The target was the Fe-S cluster assembly iron-binding protein IscA, from Bacillota.

Target sequence: MIVITEKAINFLNKKGRREVIIEYPEYRASCECAFVQVPEIFAKKPKTEENYCKTVVDGVEVFLSKQVALPAENDVTIDLDSFLGIKSLTVSGFKSED

Starting antibody Fv, numbered sequentially along each chain: VH: QVQLVQSGAEVKKPGSSVKVSCKASGGSKGRTVRSWVRQAPGQGLEWMGWIIPRTGIANYAQKFQGRVIITADESSNTAYMELNSLKSEDTAVYYCAKYTRIPNVNNGRQRYEMTAIWGQGTMVTVSS VL: DIVLTQTPLSLPVSLGDQASISCRSSQSLDDDDGDNELHWYLQKPGQSPKLLIYKASNRASGVPDRFSGSGSGTDFTLKISRVEAEDLGVYFCSQTDEEAVFTFGAGTKLELK

A model of the two together, with the target as the first chain:
């Protein structure tokens, strides 16, 4: 199940946005890191919907990439974090080995 | 391990400009911010600005607004700070820093950690 | 801009002492979640600064557990349980505000008696 915190909803409302994308980021680093990638969240609308499953959670359109599997045992949480005073959406609940 | 390597020391005349480079030796899998901080001889740390390389969004300290331009080239892992209209008061060591929010590091805890790596510093001397 | 006031400005110690450094902000650093964007750095002689503590109490990777940070709101403390020679240098607190503007405290020099 996908859950959105009140902080994340308020942030989206303040920015005038109603759409988010959850997908694996494209690998761009020149570093050959061994870490397992997890999905990230972006406050944007997809160019086309064909590669996404759309659901609505608390008035927010969530576009989940078809390549991303929801975990069976826990919720996926969309939250808001601050990094050096810079606010951004986060998504959690995916296993690190996915 | 990631290192930040800055361009070499520079001697400049008043009224000229300086552009300092800061290259990271490796990439990052998290969101990053590149920040510039200076330290005049015998003084504390003074923040100049930061940039988010992925988006190009930058923020500058009010004191430097209009004189500083911070840029980043994600393909070369290099950030740049250009300070224009140099004055003798701009004589300082200029540091770059890279802050990274690292996903998938924290088994059984927060999903993200924060790291900070600083470059070696670049001495910029402004004199006639 | 938010002003950070560090005390003391100079802290003479003997190796093995416990040390405590204060950072006080001109206004509360609590965000909506009670988090504080207050960070601590060590600048050893002749070196660039190094992050020790982020968000008031979180040790950065590779920082020994003899370093601890605490506090909230306007009053923050960095403690060193047993000072080692490699801990000597200048300690800075810093903050970022809701506009992502950074400020630094003036620094606290940890030095041998």

All structures and binding outcomes here are computational predictions, and none has been measured.

The first mutant combined two heavy-chain swaps, R to K at position 31 and R to L at position 111, and its predicted affinity was essentially unchanged. In CDR-H1, R31 had hydrogen-bonded to target S88, whereas the lysine only grazed F83, S88 and L89. Position 111 made no lasting contact with either side chain. The pose shifted, and heavy-chain Y112 and light-chain E37 lost their contacts with target T90 and S82. The starting design remained the running best.

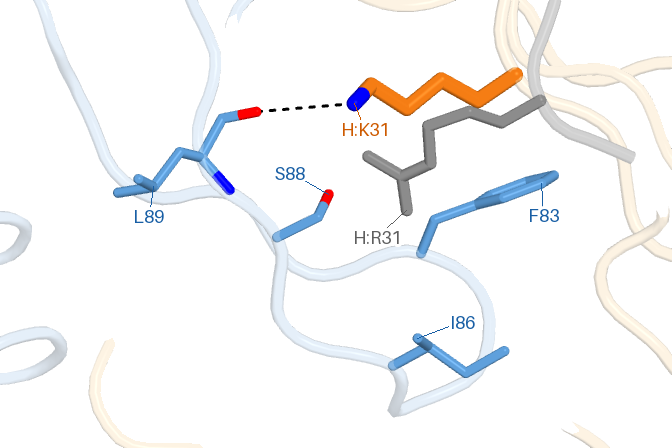
Heavy-chain R to K at position 31 near target F83, I86, S88 and L89, with the old side chain gray, the new one orange and target residues blue. Only one of the repeated predictions is pictured each time, with dashes for its possible hydrogen bonds; the discussion ignores those that don't recur across predictions.

Next came heavy-chain V to I at position 33 and V to Y at position 105, with light-chain A to S at position 100. This mutant was a better predicted binder and became the running best. The longer I33 kept the valine's packing against target F83 and L84 and also reached I86. In CDR-H3, Y105 lay against target V38 and K95, where the valine had found no steady partner. Light-chain S100 turned a glancing contact into a hydrogen bond with the backbone of target L84. Each swap added something, so none could be credited alone.

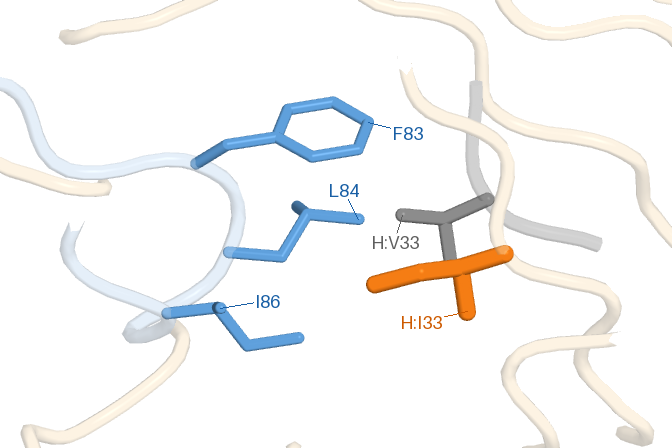
Heavy-chain V to I at position 33, with target F83, L84 and I86.

Swapping heavy-chain K to M at position 29 and G to M at position 108 lowered predicted affinity. K29 had rested against target Y27 and V36, but the methionine only brushed R28. G108 had made faint contact with target G93 and K95, and M108 held no contact at all. Lost packing or the loss of a flexible glycine in CDR-H3 could have been responsible, and neither swap was kept.

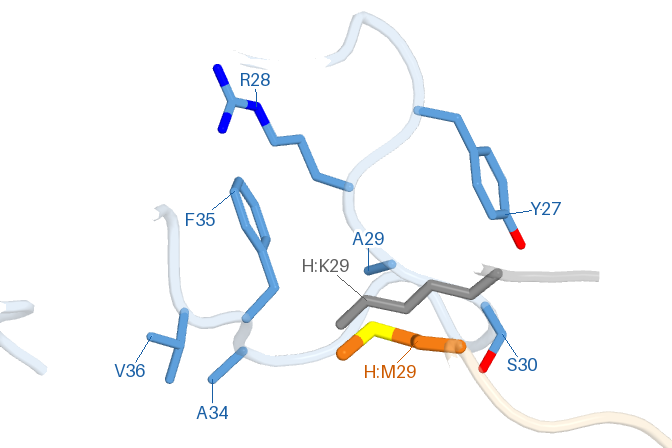
Heavy-chain K to M at position 29, with target residues including Y27, R28 and V36.

On its own, heavy-chain K to P at position 29 was level with the running best by the score. Proline still packed against target Y27 but no longer against V36, and heavy-chain R31 came away from target F83. The lysine's charge and reach therefore seemed dispensable, though with nothing gained it stayed.

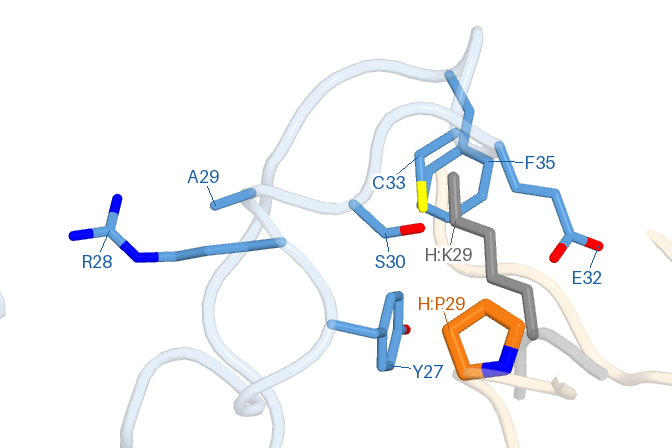
Heavy-chain K to P at position 29, with target residues including Y27, R28 and F35.

Two light-chain swaps, E to S at position 37 and T to D at position 96, gave a poorer predicted binder and were dropped. E37 had hydrogen-bonded to target S82 and the backbone of L84, and both original residues had packed against that leucine. The mutant could not be placed on the target reliably, so its contacts were unknown. Serine may have been too short to preserve the bonds, or aspartate may have put an unwelcome charge beside the leucine.

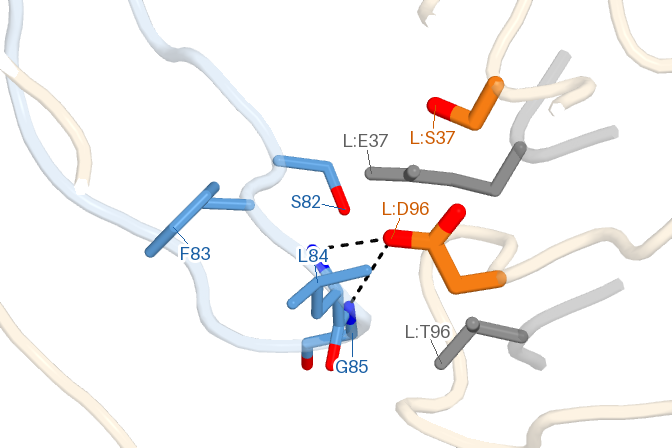
Light-chain T to D at position 96 and E to S at position 37, with target S82, F83, L84 and G85.

The single swap of heavy-chain M to W at position 114 raised predicted affinity and was carried forward. Methionine had packed against target F83 and L84. Tryptophan kept F83 and added a hydrogen bond to D81, a pairing that suits a large aromatic ring with an NH donor. The pose also shifted: heavy-chain R31, I33 and R101 left target F83, R101 settled against T90, and heavy-chain Q110 bonded to the backbone of target V91 and G93. The benefit may thus have come partly from reseating CDR-H3 along that strand.

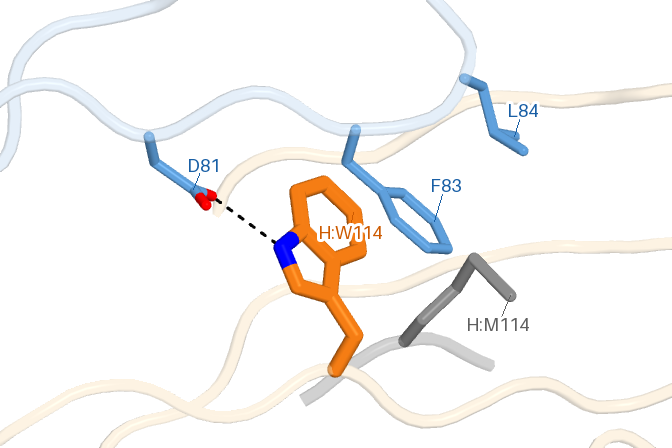
Heavy-chain M to W at position 114, with target D81, F83 and L84.

With heavy-chain R to Y at position 109 and light-chain A to V at position 56, the design was superior by the score and became the running best. The tyrosine gave up arginine's hydrogen bond to target N74 but packed against N74, G93 and K95. A neutral ring plausibly suited the neighborhood of that lysine better than another positive charge. Light-chain S100 also gained a bond to the backbone of target G85. Position 56 had no steady contact before or after, although an indirect contribution could not be excluded.

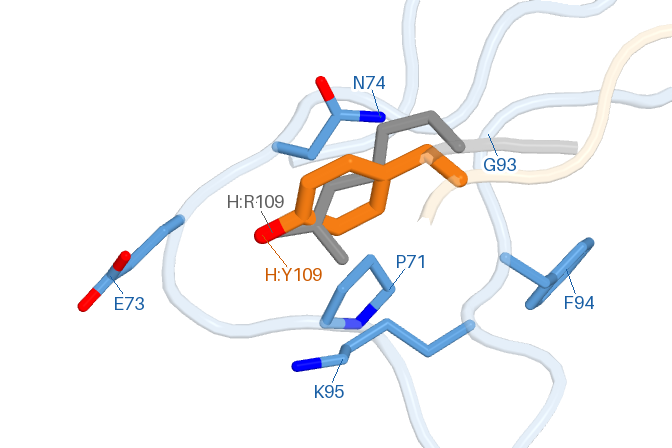
Heavy-chain R to Y at position 109, with target residues including N74, G93 and K95.

Predicted affinity fell when heavy-chain K to E at position 29 was paired with light-chain T to V at position 96, and both were set aside. Position 29 was by now off the target with either residue, and valine packed against target L84 as threonine had. Elsewhere, heavy-chain R31 traded target S88 for a salt bridge with E40, heavy-chain I33 and R101 returned to target F83, and packing against T90 and S92 was lost. The swapped residues' own contacts did not explain the decline.

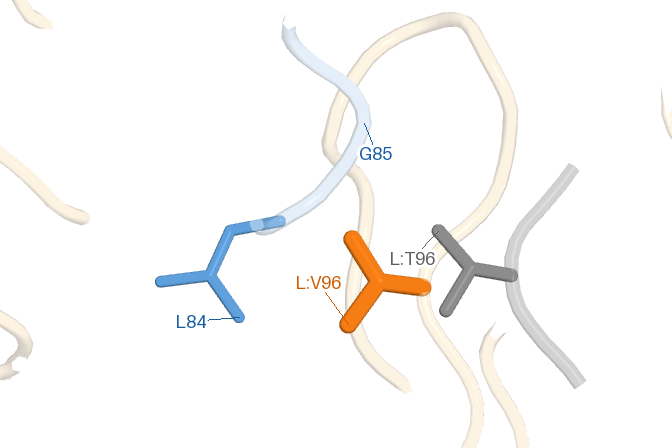
Light-chain T to V at position 96, with target L84 and G85.

Heavy-chain Y to H at position 99, together with light-chain D to E at position 31, was inferior by the score and was not kept. Histidine still packed against target F83 and L84, and glutamate preserved the salt bridge to K87. A smaller, more polar ring may have covered the hydrophobic pair less well. The heavy chain again gained contacts with target F83 while losing some with T90, S92 and G93, hinting that its hold on this strand mattered.

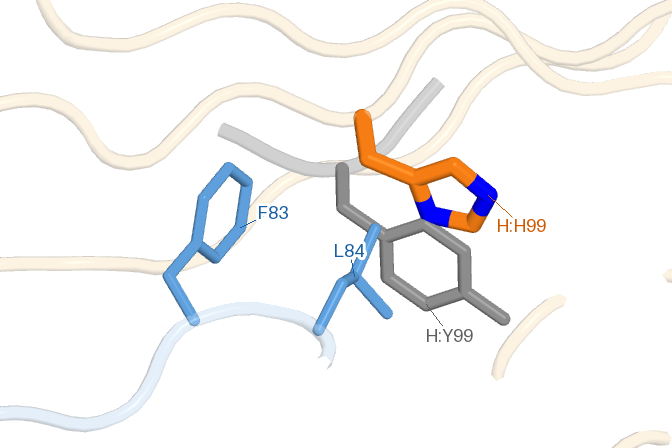
Heavy-chain Y to H at position 99, with target F83 and L84.

The mutant with light-chain Y to P at position 54 and K to N at position 55 was a much poorer predicted binder. Y54, a framework residue, had packed against target F83, and proline lost that contact. K55 had formed a salt bridge with target D81, bonded to the backbone of S82 and packed against S82 and F83, whereas the short, neutral asparagine only skimmed S82. Proline may also have distorted the start of CDR-L2. New contacts elsewhere did not make up for the losses, and the running best stood.

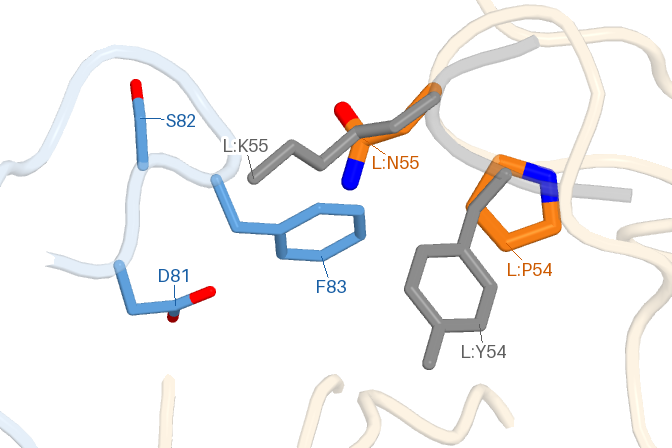
Light-chain K to N at position 55 and Y to P at position 54, with target D81, S82 and F83.

Light-chain D to F at position 35 and S to F at position 100 left predicted affinity about where it was, and neither was adopted. F35 exchanged a salt bridge with target K7 for packing against K7, L80, D81, S82 and K87. F100 replaced hydrogen bonds to the backbone of target L84 and G85 with packing against G85 and I86. Nearby, light-chain D33 moved from target K7 toward K14 and L80. The added surface may simply have offset the lost polar bonds.

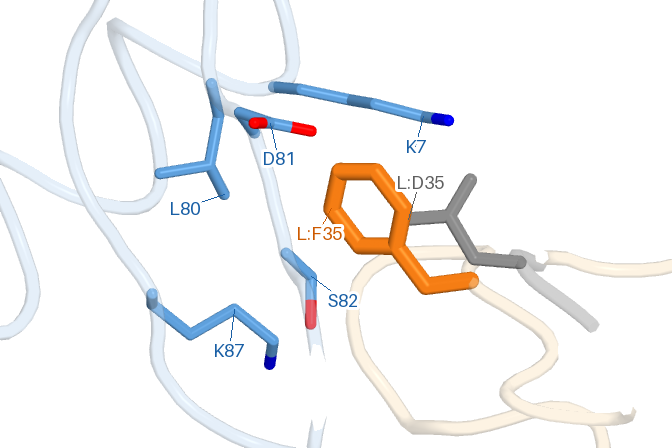
Light-chain D to F at position 35, with target K7, L80, D81, S82 and K87.

A poorer predicted binder resulted from heavy-chain Y to G at position 109 with light-chain F to Y at position 102, so both were discarded. Without the ring, heavy-chain position 109 lost its packing against target N74, G93 and K95 and only grazed G93 and F94. Light-chain Y102 still lay against target L84. The missing ring was the more obvious cost, though a new hydroxyl beside the leucine might also have hurt.

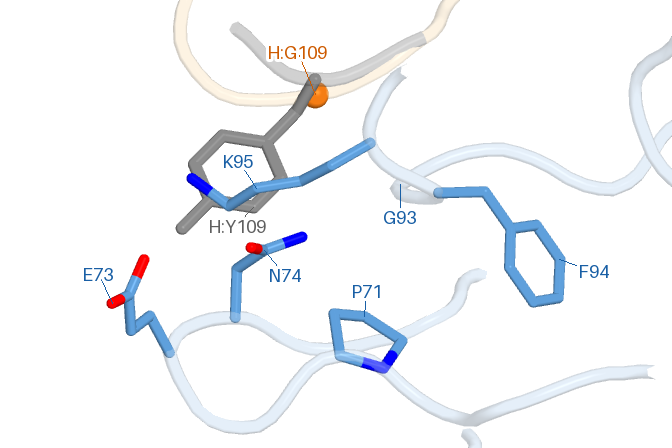
Heavy-chain Y to G at position 109, with target residues including N74, G93, F94 and K95.

Heavy-chain N to V at position 104 and light-chain D to Y at position 33 gave higher predicted affinity, making this mutant the running best. Position 104 had no steady contact with either residue. In CDR-L1, D33 had packed against target K7 and formed a salt bridge with K87, while the tyrosine spread across K7, N10 and F11 on the helix and L80 and K87 on the strands. Light-chain D32 gained a salt bridge with target K14, although light-chain E37 and S100 lost bonds to target S82 and L84. The ring's broad packing was the likeliest source of the gain, but it was not tested alone.

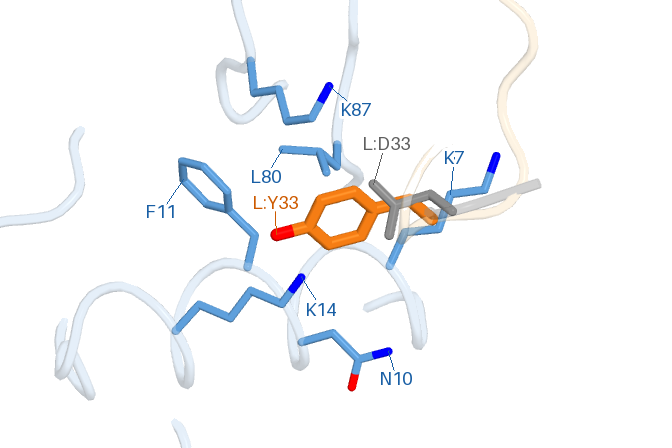
Light-chain D to Y at position 33, with target K7, N10, F11, K14, L80 and K87.

The pairing of heavy-chain Q to S at position 110 with light-chain T to V at position 96 was comparable by the score and was not retained. Serine kept the main-chain hydrogen bonds to target G93 and F94 and the contact with V38, while packing against F94 instead of S92. Those bonds need no particular side chain, which may explain the tolerance. V96 again packed against target L84, so this valine did not always bring a penalty.

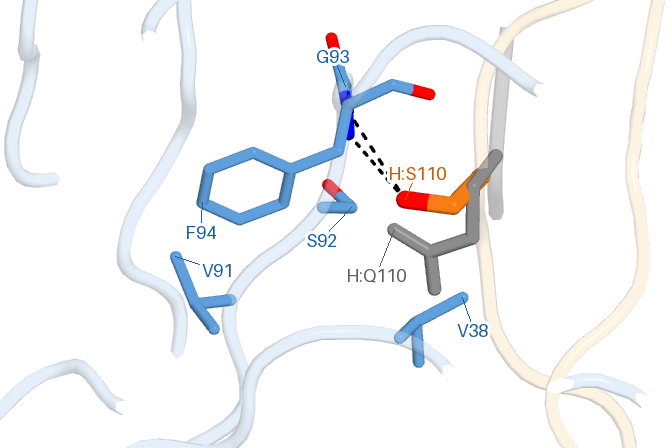
Heavy-chain Q to S at position 110, with target V38, V91, S92, G93 and F94.

Predicted affinity held steady with heavy-chain P to A at position 103 and light-chain D to E at position 32. Alanine packed against target V38 as proline had, and glutamate kept the salt bridge to K14 while adding some packing against it. Both swaps preserved the local chemistry, and the running best was unchanged.

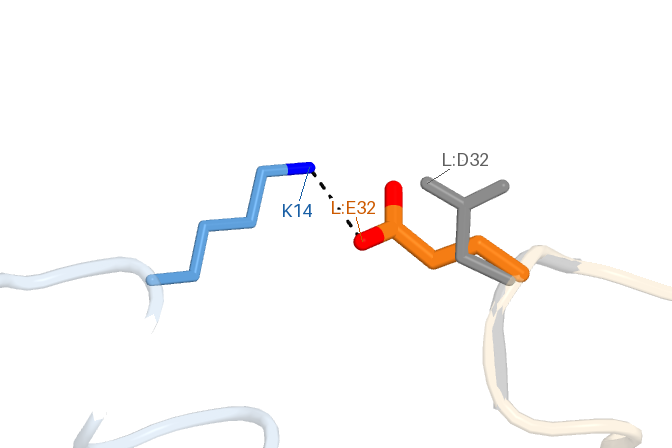
Light-chain D to E at position 32, with target K14.

Heavy-chain R to L at position 31, combined with heavy-chain Q to S at position 110, produced an equivalent predicted binder that was not taken forward. Arginine and leucine alike only brushed target S88. S110 once more kept the main-chain pairing with target G93 and F94, supporting the idea that its backbone did most of the work.

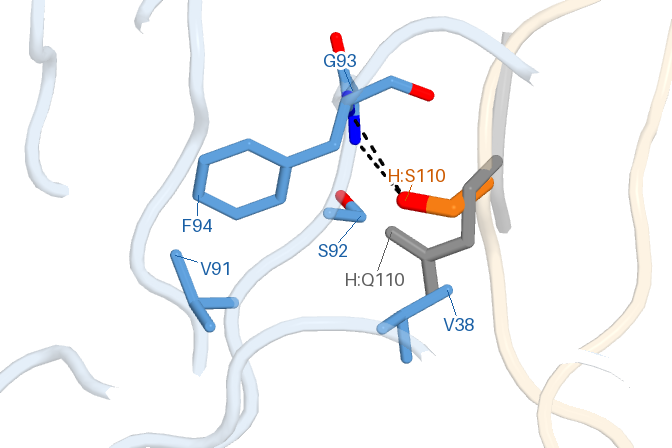
Heavy-chain Q to S at position 110, with target V38 and V91 through F94.

Changing heavy-chain R to Y at position 31 and I to A at position 52 made no clear difference to predicted affinity. In CDR-H2, the small alanine lost isoleucine's packing against target I86, while Y31 reached that same residue in place of a faint contact with S88. One side chain may have compensated for the other, and the running best stayed.

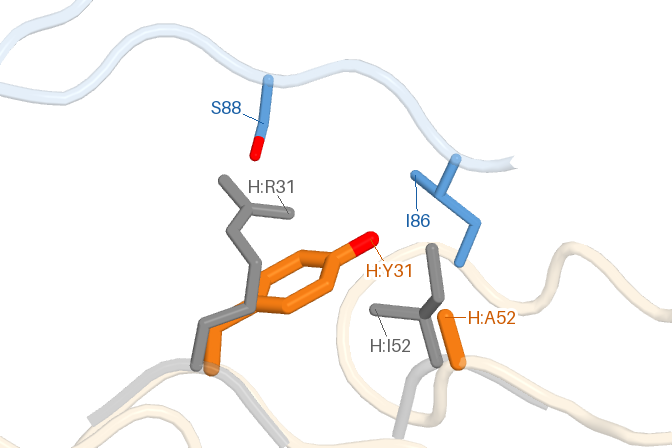
Heavy-chain R to Y at position 31 and I to A at position 52, with target I86 and S88.

Alone, heavy-chain R to L at position 31 was neither superior nor inferior by the score, and it was not kept. Leucine was as marginal against target S88 as arginine, and heavy-chain Y105 picked up a contact with target V36. Position 31 appeared to contribute little in this pose.

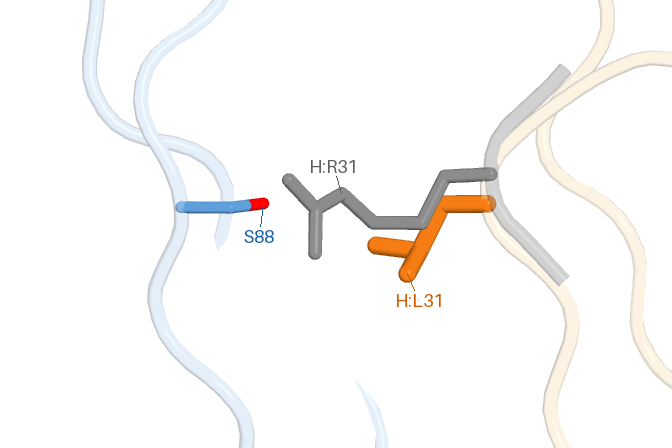
Heavy-chain R to L at position 31, with target S88.

The best design overall was the mutant that introduced heavy-chain V104 and light-chain Y33. It also carried heavy-chain I33, Y105, Y109 and W114 and light-chain V56 and S100. Its interface was modelled with confidence, and its predicted affinity was far higher than that of the starting design.

Final sequence: VH: QVQLVQSGAEVKKPGSSVKVSCKASGGSKGRTIRSWVRQAPGQGLEWMGWIIPRTGIANYAQKFQGRVIITADESSNTAYMELNSLKSEDTAVYYCAKYTRIPVYNNGYQRYEWTAIWGQGTMVTVSS VL: DIVLTQTPLSLPVSLGDQASISCRSSQSLDDDYGDNELHWYLQKPGQSPKLLIYKVSNRASGVPDRFSGSGSGTDFTLKISRVEAEDLGVYFCSQTDEESVFTFGAGTKLELK

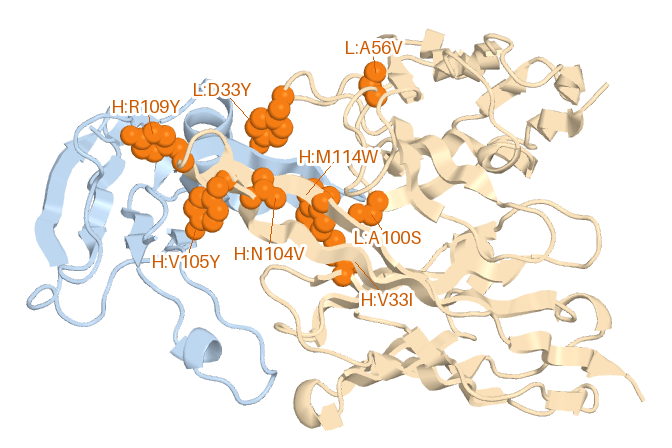
The final complex, with the target pale blue, the binder pale orange and side chains that differ from the start as orange spheres.

The predictions favored a binder that enclosed the target's hydrophobic F83, L84 and I86 with aromatic and aliphatic side chains. Heavy-chain I33, W50, I52, Y99 and W114 and light-chain Y54 and F102 supplied that cover. Polar partners lined its edge: heavy-chain R101 and light-chain K55 paired with target D81, heavy-chain W114 hydrogen-bonded to it, and light-chain E37 bonded to the target backbone from F83 to G85. The clearest single gain came from tryptophan at heavy-chain position 114, which offered both a ring and a donor.

On one flank, the models favored CDR-H3 pairing with the backbone of target G93 and F94 through heavy-chain position 110, where glutamine or serine served, with tyrosines at 105 and 109 near target K95 and S96. On the other, they favored a tyrosine at light-chain position 33 against the helix, with acidic residues at 31, 32 and 35 meeting target K87, K14 and K7. Heavy-chain position 31 tolerated varied side chains.

The predictions argued most strongly against losing light-chain Y54 and K55 together. They also disfavored mutants that shortened light-chain E37 while placing a charge beside target L84, shrank or removed the rings at heavy-chain 99 or 109, or replaced heavy-chain G108 with a bulky residue, though each of those swaps was tested only alongside another.